The starting design is a nanobody (VHH) set against two helical stretches and the adjoining loops of a helix-turn-helix protein from unclassified Dolichocephalovirinae.

Target sequence: MPRPIDQRVSDHVGAVVAETREKRGLSRAELARGMGISEVAMHHYEKGNRRITVDNLFTLASLLGKPVSHFYKGLEIEGPAALTPAPRAKVKTSA

Starting binder sequence: QVQLQESGGGLVQPGGSLRLSCAASGTTSGLEIAGWYRQAPGKERELVASIFPEGSTVYAESVEGRFTISRDNVKNTLYLQMNSLKPEDTAMYYCRDGDTRSWGQGTQVTVSS

Backbone model:
């Protein structure tokens, strides 16, 4: 079973991939073929059921014509809230 | 809105070649993600080839090795070089722009045996 944070990241990135693909007018089959994977595997990436490796994310970003950072928009890095009585810190990456 | 106009279709013998063109007008930014589709009578429109923003290409299995998609960003034109044509390639061929989901009116390719 993946850890809870891994699943949150996988769900978010997969959803952004699906949304971006649809906005760019690509079928799942087309994107999967560009990736060299099956449409079923692409479906699992988009649903967050399968973790996307850094190499595959780079390829997805290239095929979709987006920077890698695009797929993390709206996903914040948070410290452990239950073990950290101080306010949560947020970390930004430079674009 | 992008306007797409296909050309280059015609009647050709098996084993022959054709080059299809699709000119985009009405905007300077079309065809970044784009493709060729075909529809034979009584069948659904099917993907033939696509090209991605970075220049990668994908092909339907039935045409791989025989057809080549390319793009000229200066002329805003998408091409399909069709070699070793077979009777089963007979169809109306359509150009599609991904971002606008626009289709051309099509160009007929007929390969007679």

All structures and outcomes described here are computed, and none has been tested experimentally. Residues are numbered sequentially along each chain, not by an antibody scheme.

Binder Ile33 in CDR1 rests on target Arg24 and Leu26, and binder Phe52 in CDR2 covers a patch formed by target Leu26, Leu31, Gly34 and Leu63. Polar contacts surround this core. Binder Glu32 and Asp99 form salt bridges with target Arg24, binder Tyr37 and Ser50 hydrogen-bond to target Glu30, and Arg96 and Arg101 in CDR3 reach the target backbone. Each variant is made from, and compared with, the best design so far, called the parent.

Arg101Gln replaces a CDR3 arginine that hydrogen-bonds to the backbone of target Glu22. Predicted binding is stronger, and the variant becomes the parent. Glutamine keeps that bond and also lies against target Gly25, suggesting that a shorter, neutral donor fits this spot and that the positive charge is unnecessary.

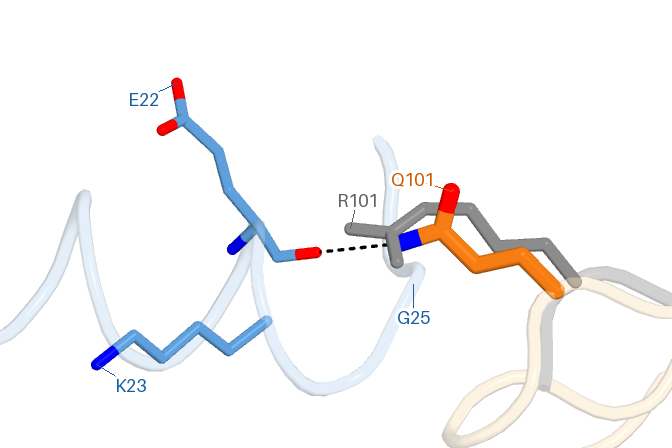
Arg101Gln beside target Glu22, Lys23 and Gly25, with the old side chain in gray, the new one in orange and target residues in blue. The close-ups each come from a single predicted structure, whose polar contacts are dashed; only those that persist from model to model count as bonds in the text.

Gly98Phe puts an aromatic ring on a CDR3 residue that only grazes target Lys23, Arg24 and Gly25. The variant comes out far behind in the prediction. The ring meets target Leu26 and Glu30, binder Arg96 gains a salt bridge with Glu30, and binder Glu54 gains contact with target Ser62. However, binder Leu47 and Ser50 lose target Glu30, and binder Gln101 loses its bond to target Glu22. The added bulk probably unseats the surrounding interface.

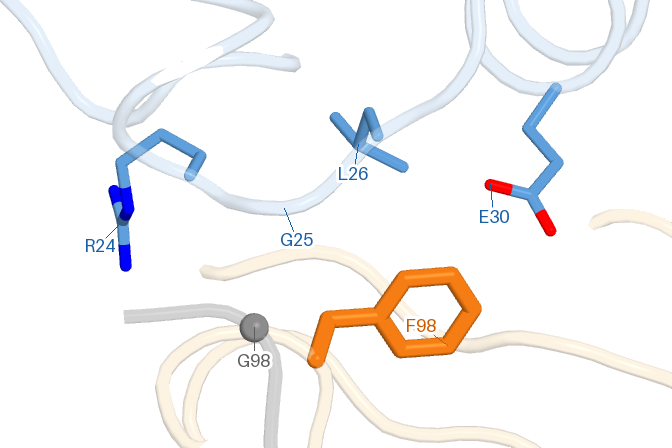
Gly98Phe with target Arg24, Gly25, Leu26 and Glu30.

Ser50Asp alters the CDR2 serine that hydrogen-bonds to target Glu30. This variant is expected to be a much weaker binder, and it cannot be placed reliably on the target. A likely cause is that a hydrogen-bond donor gives way to a carboxylate, which would repel the glutamate.

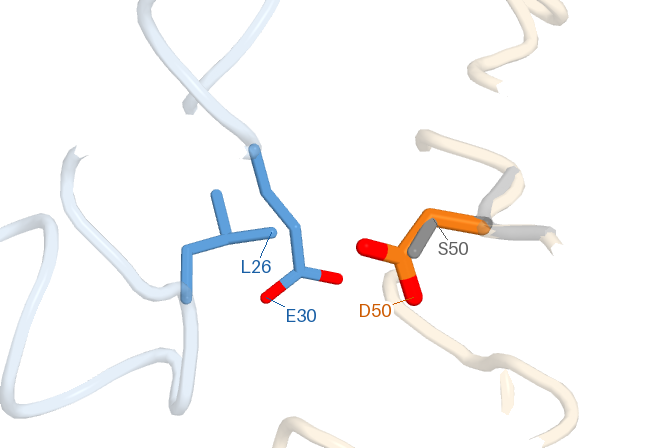
Ser50Asp overlaid on the parent's pose, near target Leu26 and Glu30.

Phe52Tyr adds a hydroxyl to the CDR2 ring that, in the parent, contacts target Leu26, Gly34 and Leu63. Predicted binding is far weaker, with no well-defined arrangement of the complex. This largely nonpolar patch may offer the hydroxyl neither room nor a partner to compensate for its removal from water.

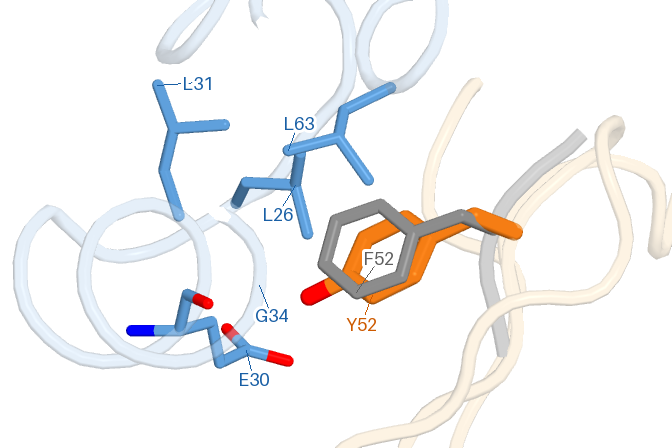
Phe52Tyr superimposed on the parent's pose, with target Leu26, Glu30, Leu31, Gly34 and Leu63.

Ile33Leu moves the branch point of the CDR1 side chain lying against target Arg24 and Leu26. In the prediction it falls far behind the parent. Leucine touches the same residues, and binder Glu64 even gains a salt bridge with target Arg33, so the contacts do not explain the loss. The particular shape of isoleucine may matter.

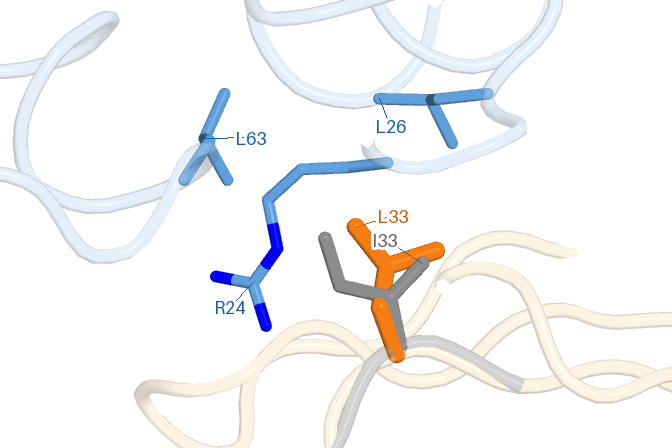
Ile33Leu with target Arg24, Leu26 and Leu63.

Pro53Ala replaces a CDR2 proline that rests on target Gly65. The variant is expected to be a stronger binder, and the substitution is carried forward with Arg101Gln. Ala53 forms a main-chain hydrogen bond with the backbone of target Leu63. Nearby, binder Ile33 gains contact with target Leu64, binder Phe52 with target Leu31, and binder Glu54 with target Ser62. Removing the proline ring frees a backbone NH and relaxes the loop's geometry, which, with only a methyl to accommodate, plausibly lets CDR2 settle closer.

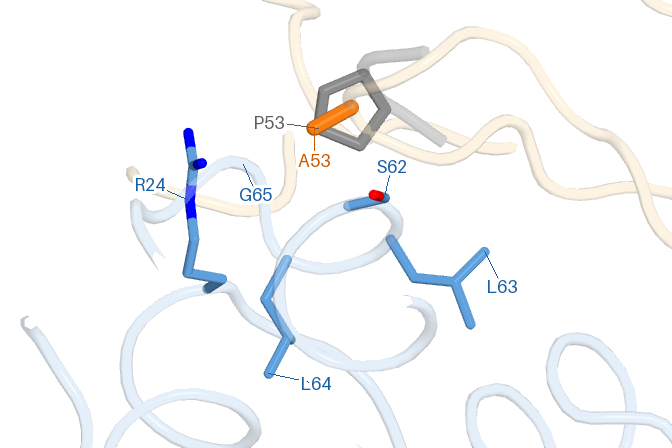
Pro53Ala with target Arg24 and the stretch from Ser62 to Gly65.

Phe52Ser removes the binder ring that now spans target Leu26, Glu30, Leu31, Gly34 and Leu63. Predicted binding is much weaker, and no dependable pose emerges. Serine is presumably too small and polar to cover the patch. Together with the tyrosine result, this points to a need for a large, wholly nonpolar side chain.

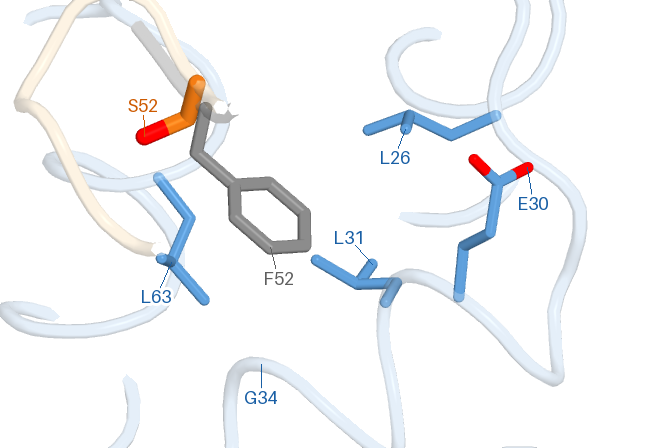
Phe52Ser placed in the parent's pose, facing target Leu26, Glu30, Leu31, Gly34 and Leu63.

Ser50Arg exchanges the binder's small hydrogen-bonding partner of target Glu30 for a long, positive side chain. It comes out behind in the prediction. The arginine does form a salt bridge with Glu30 and lies against both that residue and target Leu26, but complementary charge apparently fails to repay the cost of fitting so large a group.

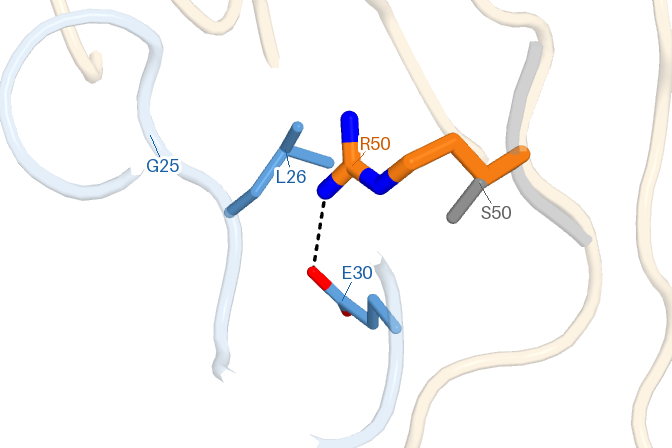
Ser50Arg with target Gly25, Leu26 and Glu30.

Gly98Trp changes the CDR3 glycine, whose main chain in the current parent hydrogen-bonds to that of target Gly25. A far weaker binder is expected, and its position on the target is uncertain. The indole probably cannot fit where the two backbones approach so closely.

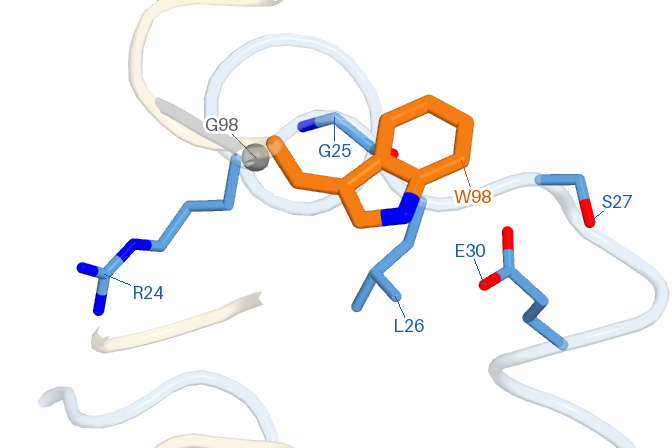
Gly98Trp overlaid on the parent's pose, with target Arg24 through Ser27 and Glu30.

Glu32Trp replaces the CDR1 glutamate that forms a salt bridge with target Arg24. Predicted binding is weaker. Although tryptophan can stack against arginine, here it makes no consistent contact with the target, so the salt bridge appears to be given up for nothing in return.

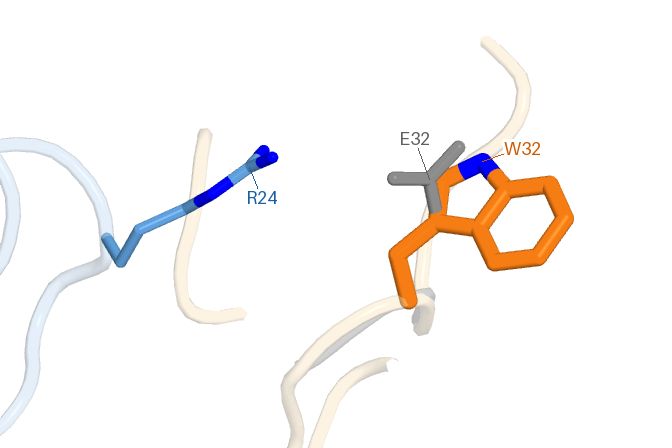
Glu32Trp beside target Arg24.

Gly98Ala adds a methyl group to the binder glycine that bonds with the backbone of target Gly25. The prediction puts this variant far behind. Alanine touches Gly25 without the main-chain bond, binder Leu47 and Ser50 lose target Glu30, and binder Gln101 loses its bond to target Glu22. These neighboring losses match those seen with phenylalanine, suggesting that even a methyl pushes the binder out of register.

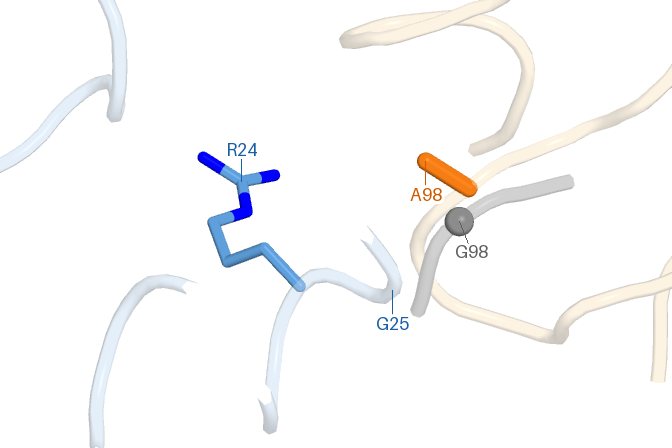
Gly98Ala with target Arg24 and Gly25.

Asp99Gly removes the CDR3 carboxylate that pairs with target Arg24. Predicted binding is much weaker. Glycine only brushes target Lys23 and Arg24, and the missing salt bridge is the simplest explanation, although a more flexible loop may also contribute.

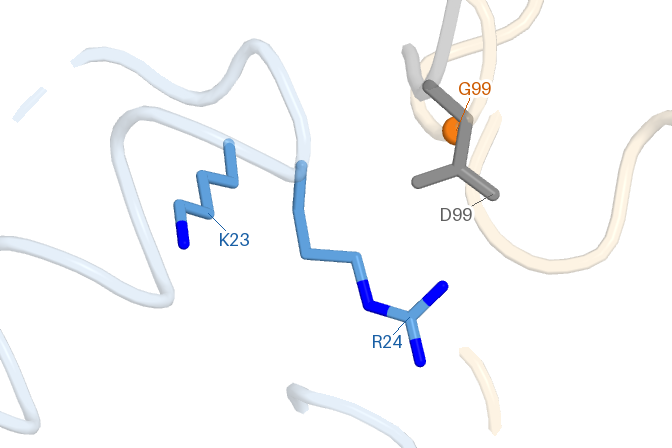
Asp99Gly with target Lys23 and Arg24.

Ser50Tyr swaps the binder serine bonded to target Glu30 for a residue that carries its hydroxyl on a ring. The variant is expected to be a far weaker binder. Tyrosine leans on target Leu26 without bonding to Glu30, and binder Leu47 also loses its contact with that glutamate. The hydroxyl seems useful only at the short reach of serine.

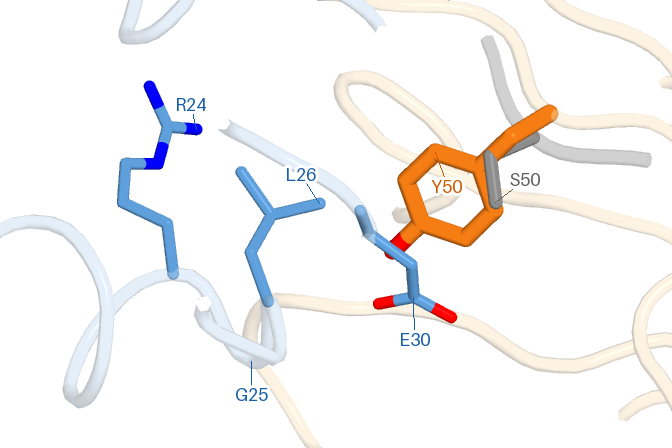
Ser50Tyr with target Arg24, Gly25, Leu26 and Glu30.

Gly98Glu introduces an acidic side chain where the binder's main chain meets target Gly25. It comes out far behind in the prediction and yields no trustworthy pose. Any attraction to nearby target Arg24 is probably outweighed by the lack of space.

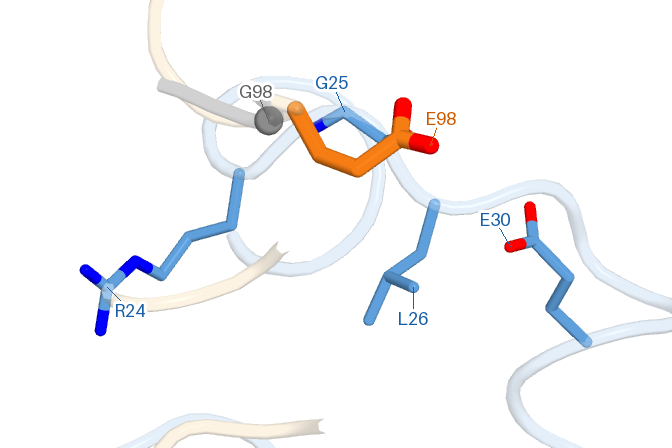
Gly98Glu superimposed on the parent's pose, near target Arg24, Gly25, Leu26 and Glu30.

Gly98Asp places a shorter acid at the same backbone contact with target Gly25. Predicted binding is again far weaker, and the binder's placement is unresolved. Small, aromatic and acidic replacements all fare badly, which suggests that this position depends on having no side chain, or on backbone angles that glycine adopts most easily.

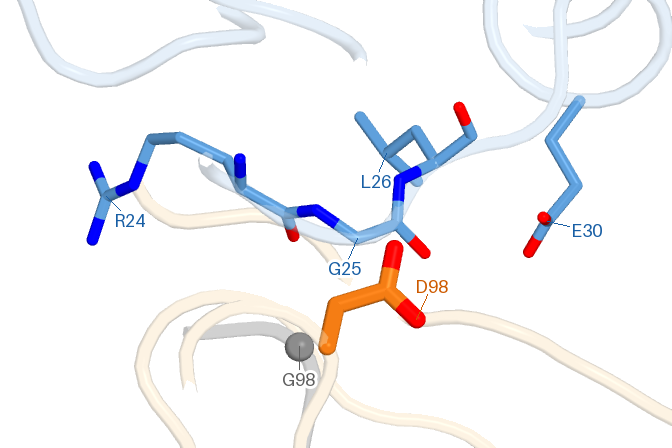
Gly98Asp placed in the parent's pose, near target Arg24, Gly25, Leu26 and Glu30.

Glu54Asn shortens and neutralizes a CDR2 residue lying against target Ser62 and Leu63. The variant comes out ahead in the prediction and becomes the parent, retaining Gln101 and Ala53. Asparagine preserves both contacts and adds a hydrogen bond between its own backbone and that of target Ser62. Because this is a main-chain bond, the side chain probably helps indirectly, by letting the loop sit more comfortably at the end of the target helix.

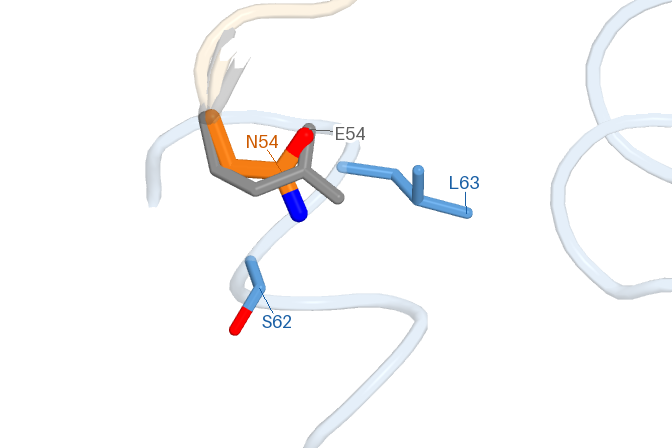
Glu54Asn with target Ser62 and Leu63.

Ala53Leu enlarges the binder residue whose backbone bonds to that of target Leu63. Predicted binding is much weaker. Leucine keeps the bond and reaches target Gly65, but binder Ile33 loses target Leu64, binder Phe52 loses target Glu30, and binder Asn54 loses its main-chain bond to target Ser62. Like the original proline, which also touches Gly65, leucine may prop the loop away from its closest fit.

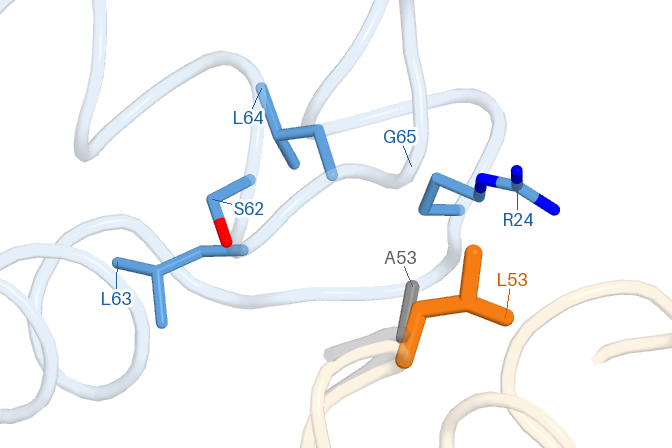
Ala53Leu with target Arg24 and the stretch from Ser62 to Gly65.

Ile33Glu puts a charge at the CDR1 position that contacts target Arg24, Leu26 and Leu64. The variant is expected to be a much weaker binder, with no convincing docked arrangement. Despite the nearby arginine, burying a carboxylate against the target leucines is likely to be costly.

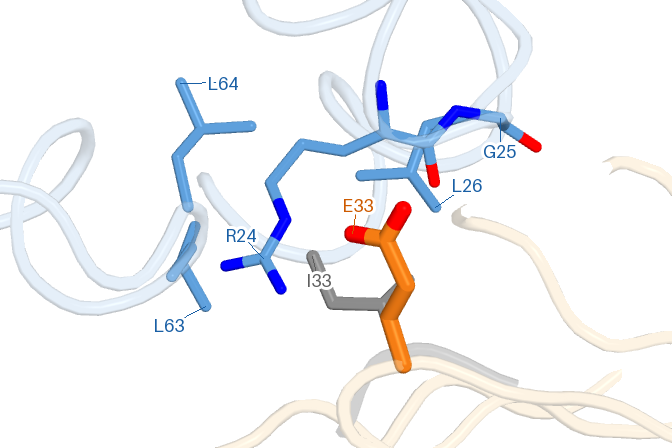
Ile33Glu overlaid on the parent's pose, with target Arg24, Gly25, Leu26, Leu63 and Leu64.

Tyr59Phe removes the hydroxyl from a CDR2 residue that hydrogen-bonds through its backbone to target Arg33. Predicted binding is essentially unchanged, and the parent is retained. Phenylalanine makes the same backbone bond, consistent with the hydroxyl playing little part at the interface.

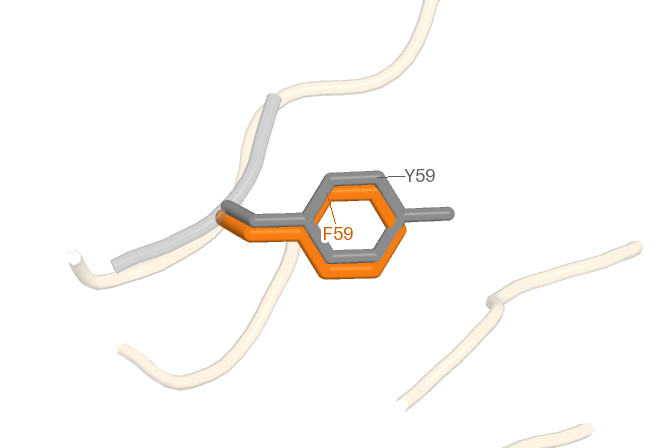
Tyr59Phe, with no target residue near enough to be drawn.

The best design overall is Pro53Ala/Glu54Asn/Arg101Gln. Its predicted binding is far stronger than that of the starting design, and its interface is modelled with confidence.

Final binder sequence: QVQLQESGGGLVQPGGSLRLSCAASGTTSGLEIAGWYRQAPGKERELVASIFANGSTVYAESVEGRFTISRDNVKNTLYLQMNSLKPEDTAMYYCRDGDTQSWGQGTQVTVSS

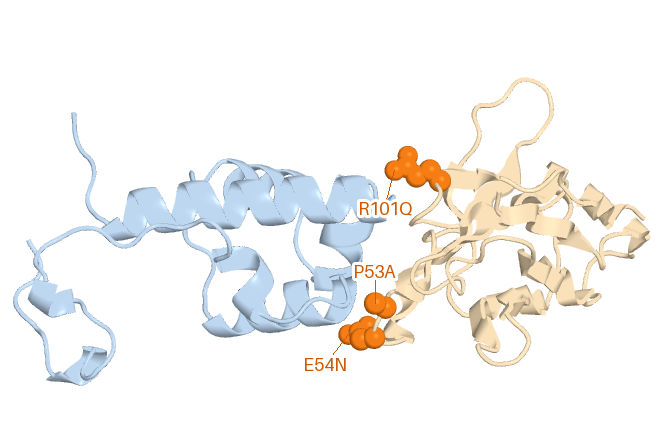
The whole final complex, with the target in pale blue, the binder in pale orange and the Pro53Ala/Glu54Asn/Arg101Gln side chains as orange spheres.

Against this target, the predictions favor a precisely shaped nonpolar core, with binder Ile33 and Phe52 covering the surface around target Leu26, Leu31, Leu63 and Leu64. Around it they favor acidic residues at binder positions 32 and 99 to pair with target Arg24, and a small hydrogen-bond donor, Ser50, facing target Glu30. Binder Tyr37, Leu47, Val58 and Arg96 also make contact, though no variant tests their importance.

The predictions also favor close approach to the target's backbone. On the binder, that means glycine at 98 against target Gly25, a small residue such as alanine at 53 and neutral asparagine at 54 against target Leu63 and Ser62, and glutamine at 101 toward target Glu22. Binder position 59 bonds through its main chain and accepts either tyrosine or phenylalanine. The changes to avoid in the binder, as modelled, are adding a side chain at 98, adding bulk at 50 or 53, placing an acid at 33 or 50, removing the acid at 32 or 99, and making even seemingly conservative exchanges at 33 and 52.